The target is a peptidoglycan-binding membrane protein from Actinomycetes, possibly a single domain of it. Its site is a helical surface flanked by loops, and the binder is a 118-residue nanobody.

Target sequence: MLRRGSEGAEVVELELRLTQVGLYSRKAAGHYDEGVEDAVAAYQWQRGVQVAEHGVYDLVTRERLESETSQP

Starting nanobody: QVQLQESGGGLVQAGGSLRLSCTTSGFSVDPPNESWFRQAPGEEREFVGRIIGGGLYTRYADSVKGRFTISRDNAKNTFYLQMNSLKTEDTAVYYCAASDDVNRDYYWGQGTQVTVSS

Predicted structure:
Amino acid sequence: MLRRGSEGAEVVELELRLTQVGLYSRKAAGHYDEGVEDAVAAYQWQRGVQVAEHGVYDLVTRERLESETSQP
Amino acid sequence: QVQLQESGGGLVQAGGSLRLSCTTSGFSVDPPNESWFRQAPGEEREFVGRIIGGGLYTRYADSVKGRFTISRDNAKNTFYLQMNSLKTEDTAVYYCAASDDVNRDYYWGQGTQVTVSS
């Protein structure tokens, strides 16, 4: 589970997978900031992913994003 | 083609309220990712707030949190900025913006002046 304030390689992977689906265009810096939060929320809405907290990268969101993207 | 039209700006006394409107059309994502920004003279354009998924997710700048609310009327393809408890420092040109990508490629309205007098 990743959220606002998370950092590191898992965040870089998230940023790159969001880039693959056209919802992120900034450099993958490995910081879960407002921009990453907005993009995760947009992804959840556009795919109809039902989540407890929009903008939080939970297991359900991760499984869905990984199912349609290639490991970067 | 993408179009944004905003309206509702004007002169208002401190402590007052004002509602801005922005109509969007032509985006691939419906509703698109919709935002308000503002720019005071001599200042950089400042993020005010964002609405995603017609209200599933909203985010506000700290300077306006609790006073401003973004909402959407999906039937009219229009989103709003309700501004309450206005302060003189809220004086600015307010821009609506929208995009298919929340992090780039914003399309901008022409801006509407909001002036808050003391």

Numbering is sequential along each chain and follows no antibody scheme. The target's helical surface runs from acidic Glu34, Glu37 and Asp38, past Ala39, Ala41 and Ala42, to Trp45 and Gln46. Its loops contribute Gly22 through Arg26, as well as His54. All structures and binding changes described here are computational predictions rather than observations.

## Step 1: positions 56, 100 and 101

Valine in place of Leu56, glycine in place of Asp100 and serine in place of Asp101 make a better predicted binder, which becomes the running best. The shorter Val56 still rests against target Trp45 and His54, Gly100 remains marginal, and Ser101 trades a hydrogen bond to target Ser25 for contact with Leu23. The backbone of binder Gly53 gains a hydrogen bond to target Trp45. No single replacement can be credited.

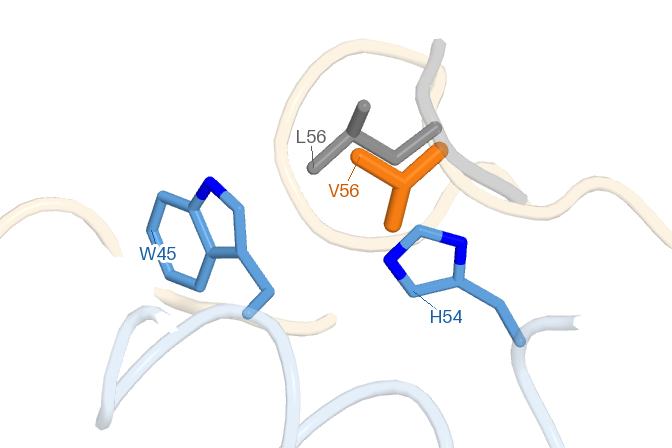
Valine in place of Leu56 beside target Trp45 and His54, with the old side chain gray, the new one orange and target residues blue. In every panel, a dashed line is a polar contact in that particular model; only those that persist from model to model count as bonds in the text.

## Step 2: positions 52 and 56

With threonine in place of Ile52 and isoleucine in place of Val56, the design is a far poorer predicted binder than the running best. Ile52 had covered target Ala41 and Ala42, which may suit a polar threonine poorly, but the variant cannot be placed reliably enough to tell.

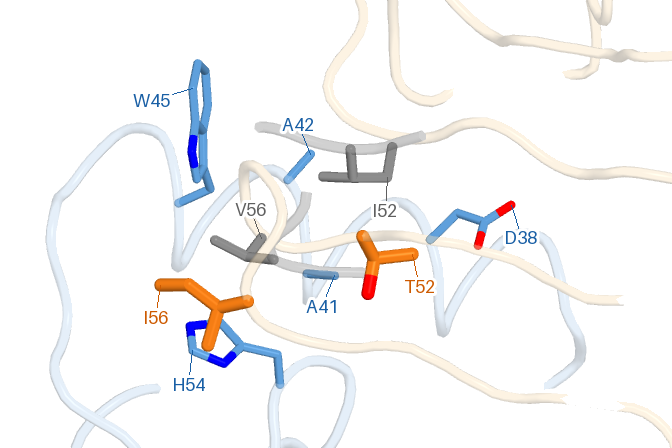
Threonine in place of Ile52 and isoleucine in place of Val56, with target Ala41, Ala42 and Trp45.

## Step 3: positions 33 and 57

Phenylalanine in place of Asn33 and arginine in place of Tyr57 are computed to be favorable together, and both are carried forward. Where Asn33 had no stable contact, Phe33 lies against target Leu23, Asp38, Ala39 and Ala42. Arg57 exchanges tyrosine's hydrogen bonds to target Glu37 and Asp38 for a salt bridge to Glu37 and a hydrogen bond to the His54 backbone. Nonpolar burial and charge pairing may both contribute.

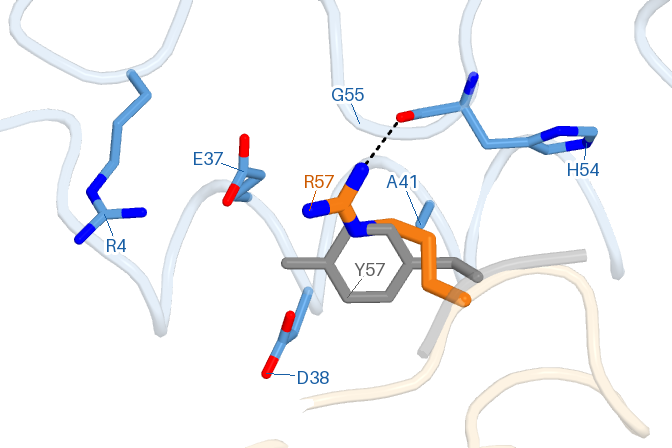
Arginine in place of Tyr57, with target Glu37, Asp38, Ala41 and His54.

## Step 4: positions 56 and 101

Threonine in place of Val56 and isoleucine in place of Ser101 leave the modelled interaction about the same, and neither is kept. Threonine, shaped like valine, retains contact with target Trp45 and His54. Ile101 gives up hydrogen bonds to target Ser25 but meets Tyr24, possibly an even trade.

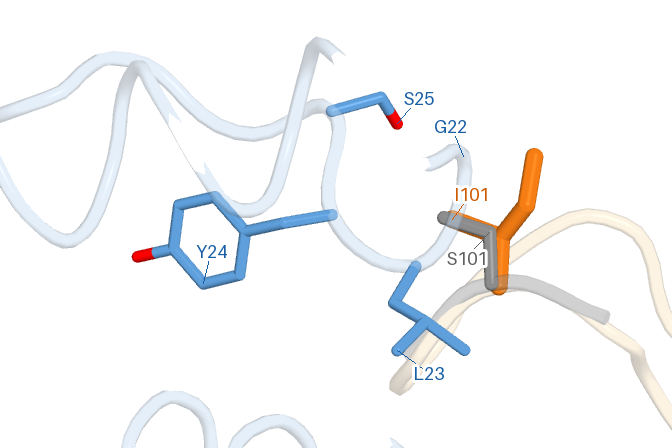
Isoleucine in place of Ser101, with target Tyr24 and Ser25.

## Step 5: position 53

Leucine in place of Gly53 is far inferior by the score. The backbone hydrogen bond to target Trp45 survives and leucine adds contact with that residue, but binder Pro32 loses its own. A side chain here may crowd the neighboring loop off the tryptophan.

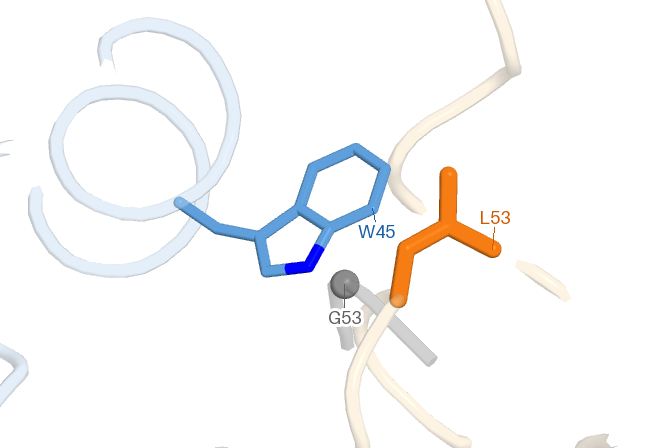
Leucine in place of Gly53, with target Trp45.

## Step 6: positions 33 and 103

Proline in place of Phe33 and serine in place of Asn103 make the design much less likely to bind, by the model. No dependable complex emerges. Asn103 only grazed the target, so losing the ring over target Leu23, Ala39 and Ala42 is the likelier cause, though this is not isolated.

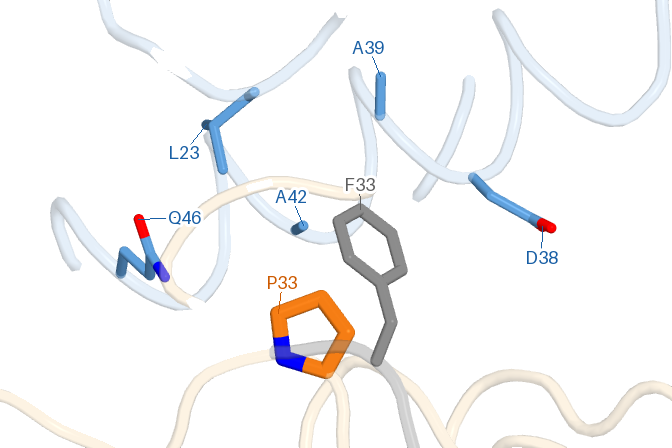
Proline in place of Phe33, with target Leu23, Asp38, Ala39 and Ala42.

## Step 7: position 59

With tyrosine in place of Arg59, the modelled interaction gets weaker. Arginine formed salt bridges with target Glu34, Glu37 and Asp38, whereas tyrosine offers packing and a hydrogen bond to Asp38. Pairing with these acids appears to outweigh any repulsion from nearby target Arg4.

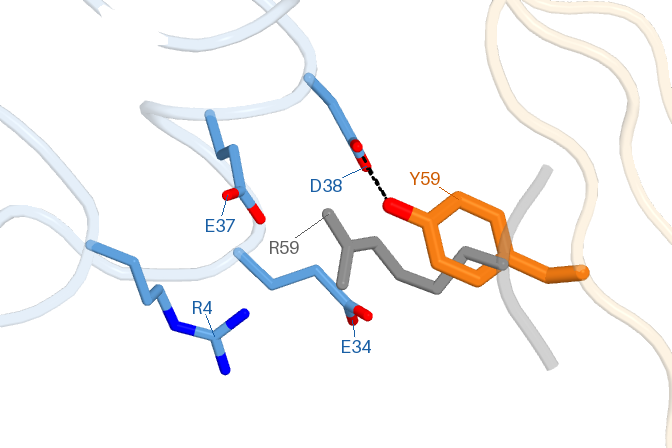
Tyrosine in place of Arg59, with target Arg4, Glu34, Glu37 and Asp38.

## Step 8: position 33

Tyrosine in place of Phe33 is computed to be strongly unfavorable. It hydrogen-bonds to the backbone of target Leu23, but of phenylalanine's packing partners it keeps only Ala42. The added hydroxyl probably prevents the ring from seating closely.

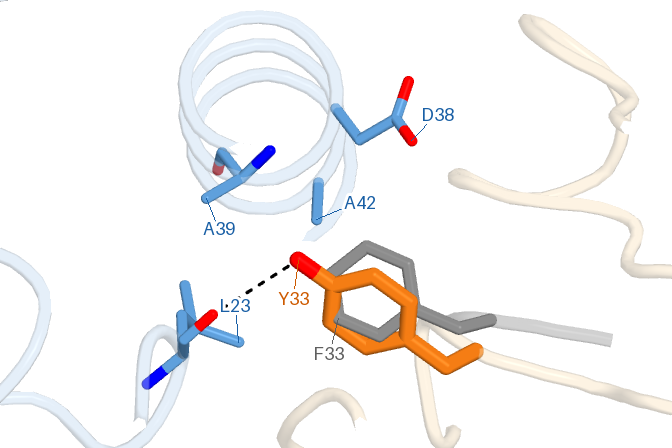
Tyrosine in place of Phe33, with target Leu23, Asp38, Ala39 and Ala42.

## Step 9: position 56

Serine in place of Val56 yields a poorer predicted binder. Serine still touches target His54 but no longer Trp45, suggesting that it has too little nonpolar surface to span the two rings.

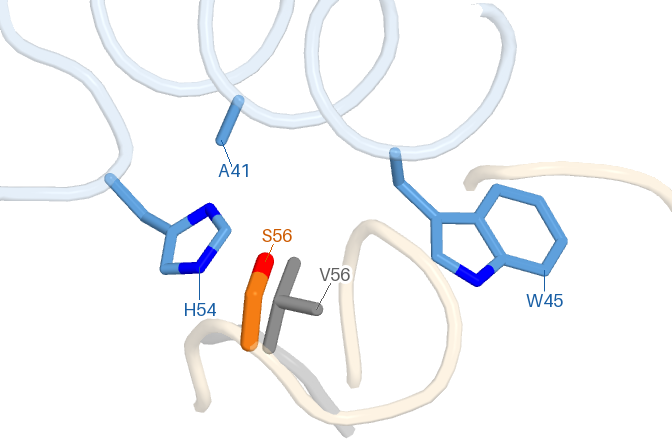
Serine in place of Val56, with target Trp45 and His54.

## Step 10: position 56

With tryptophan in place of Val56, the modelled interaction gets much weaker. The indole keeps target Trp45 and His54 and reaches Gln44, but binder Arg50 loses its salt bridge to target Asp38, and binder Phe33 and Ile52 lose some packing. Bulk may shift the interface, although serine shows the same losses, so they do not explain the larger penalty.

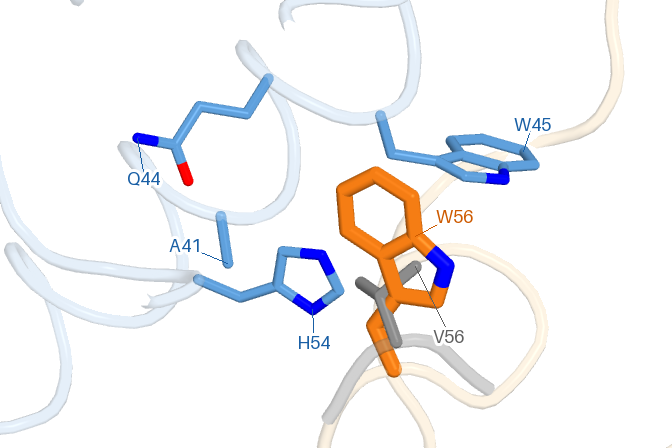
Tryptophan in place of Val56, with target Gln44, Trp45 and His54.

## Step 11: positions 59 and 104

The design with tyrosine in place of Arg59 and threonine in place of Arg104 is inferior by the score. Thr104 hydrogen-bonds to target Ser25, which Arg104 simply lay against. This apparently does not make up for the salt bridges lost at position 59.

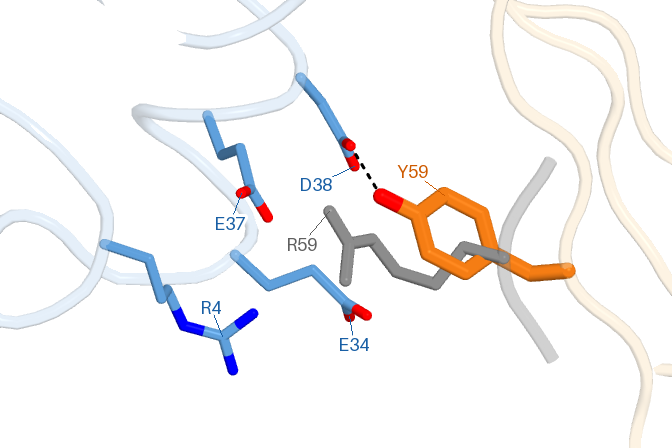
Tyrosine in place of Arg59, with target Glu34, Glu37 and Asp38.

## Step 12: position 59

Phenylalanine in place of Arg59 gives a far poorer predicted binder. The ring touches only target Glu34, with neither arginine's salt bridges nor tyrosine's hydrogen bond to Asp38. Having no polar group for the acids may be why it fares worse than tyrosine.

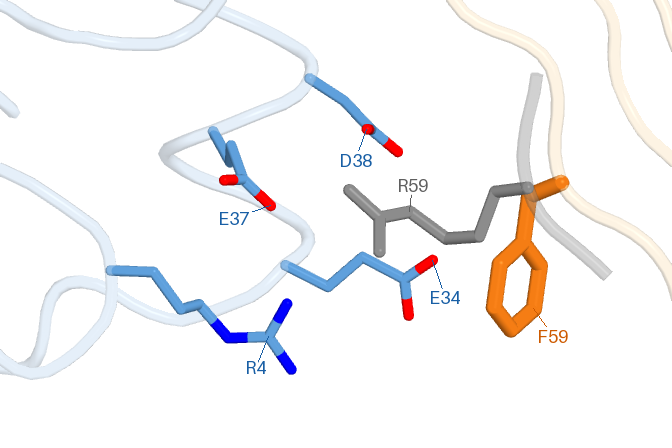
Phenylalanine in place of Arg59, with target Glu34, Glu37 and Asp38.

## Step 13: positions 32 and 101

Phenylalanine in place of Pro32, combined with tyrosine in place of Ser101, is computed to be highly unfavorable. Pro32 had fitted against target Ala42 and Trp45, and Ser101 had hydrogen-bonded to target Ser25. Either ring could be too large, but the new arrangement is too uncertain to interpret.

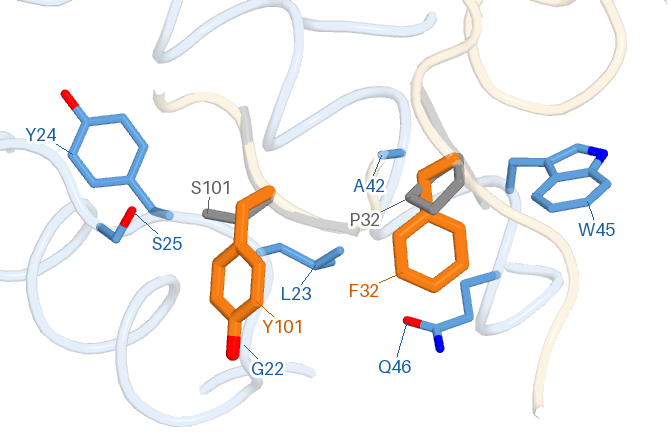
Phenylalanine in place of Pro32 and tyrosine in place of Ser101, with target Ser25, Ala42 and Trp45.

## Step 14: positions 52 and 59

With leucine in place of both Ile52 and Arg59, binding is much less likely, by the model. Leu52 keeps target Asp38 but leaves Ala41 and Ala42, while Leu59 forms no salt bridges and only brushes target Glu34. Altered branching and lost charge may each carry a cost.

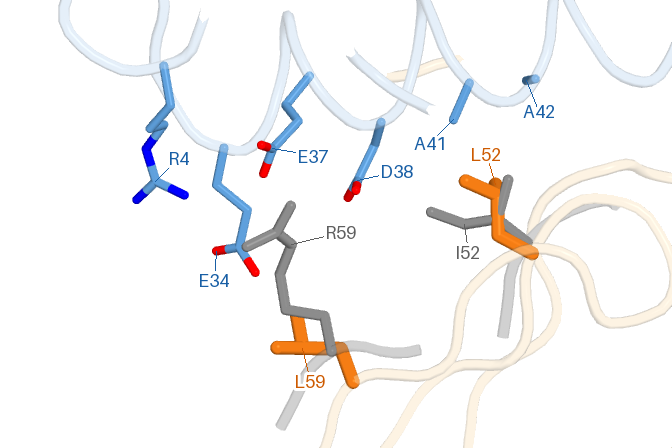
Leucine in place of Ile52 and Arg59, with target Glu34, Asp38, Ala41 and Ala42.

## Step 15: positions 100 and 102

Isoleucine in place of Gly100 and histidine in place of Val102 weaken the modelled interaction. Ile100 engages the target as little as glycine did. His102 keeps the backbone hydrogen bond to target Leu23, adds one to Ser25 and swaps contact with Tyr24 for Asp38. These contacts do not clearly explain the decline.

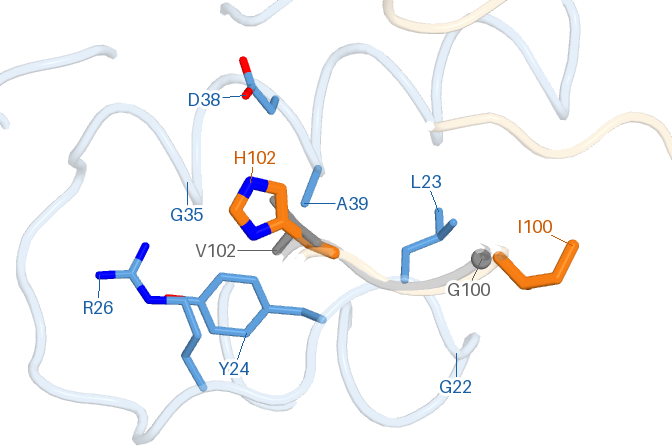
Isoleucine in place of Gly100 and histidine in place of Val102, with target Leu23, Tyr24 and Asp38.

## Step 16: positions 53 and 57

Aspartate in place of Gly53 with phenylalanine in place of Arg57 is inferior by the score. Phe57 preserves packing but loses the salt bridge to target Glu37 and the hydrogen bond to His54. Asp53, like leucine earlier, meets target Trp45 while binder Pro32 leaves it. Either replacement could be responsible.

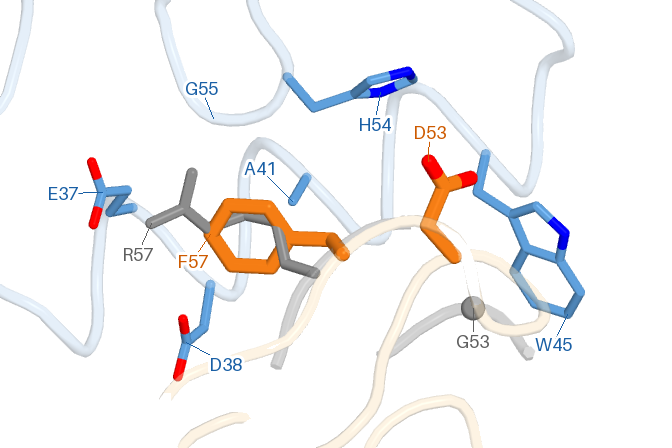
Aspartate in place of Gly53 and phenylalanine in place of Arg57, with target Glu37, Trp45 and His54.

## Step 17: positions 32 and 103

Histidine in place of Pro32 and tyrosine in place of Asn103 produce a much poorer predicted binder. His32 gains a hydrogen bond to target Gln46 but loses Ala42, and Tyr103 sits more closely against target Arg26 and Gly35. The contacts alone do not account for the drop; proline's restraint on loop shape may matter.

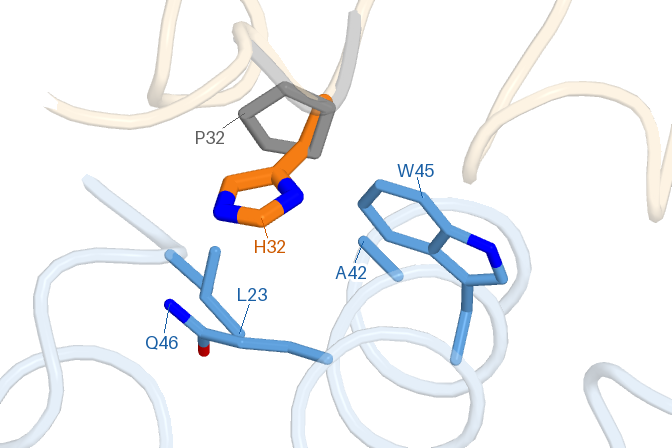
Histidine in place of Pro32, with target Ala42, Trp45 and Gln46.

## Step 18: positions 59 and 103

With glutamate in place of Arg59 and threonine in place of Asn103, the modelled interaction gets far weaker. Glu59 puts negative charge beside target Glu34, Glu37 and Asp38. Turning attraction into repulsion probably overwhelms the new hydrogen bond from Thr103 to target Ser25.

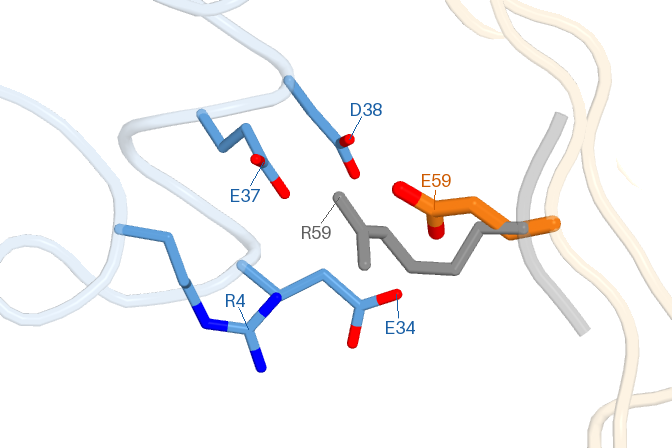
Glutamate in place of Arg59, with target Arg4, Glu34, Glu37 and Asp38.

## Step 19: position 101

Aspartate in place of Ser101 is superior by the score and joins the running best. Asp101 keeps a hydrogen bond to target Ser25 and adds contact with Tyr24. Binder Asn103 also settles against target Tyr24 and Ser25, hydrogen-bonding to the latter's backbone. This restores the starting residue, suggesting that the gain in step 1 came from the other replacements, although the surroundings have since changed.

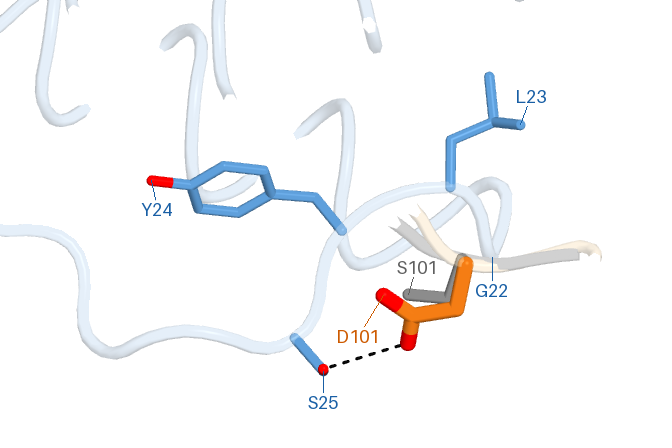
Aspartate in place of Ser101, with target Tyr24 and Ser25.

## The final design

The overall best is the design from step 19, a far better predicted binder than the start, with a confidently modelled interface. It carries phenylalanine in place of Asn33, valine in place of Leu56, arginine in place of Tyr57 and glycine in place of Asp100.

Final sequence: QVQLQESGGGLVQAGGSLRLSCTTSGFSVDPPFESWFRQAPGEEREFVGRIIGGGVRTRYADSVKGRFTISRDNAKNTFYLQMNSLKTEDTAVYYCAASGDVNRDYYWGQGTQVTVSS

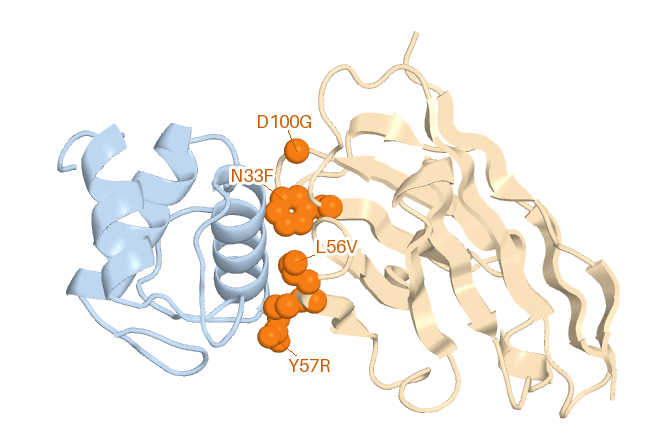
The final complex, with the target pale blue, the binder pale orange and side chains that differ from the start as orange spheres.

## What the predictions favor

The predictions favor positive charge facing target Glu34, Glu37 and Asp38, supplied by binder Arg50, Arg57 and Arg59. The evidence is clearest at position 59, where every variant lacking arginine fares worse.

Over the target's alanines and Trp45, they favor closely fitted nonpolar residues: binder Pro32, Phe33 and Ile52, a small branched side chain at 56, and glycine at 53 to leave room. Pro32 and Ile52 are changed only alongside other positions, so their roles are less certain. Along the target loop from Leu23 to Arg26, binder Asp101 is preferred to serine, with Val102 and Asn103 hydrogen-bonding to the target backbone.

The changes to avoid in the binder, by the model, are lost or reversed charge at 59, a hydroxyl on the ring at 33, a side chain at 53, and a very small or very large residue at 56.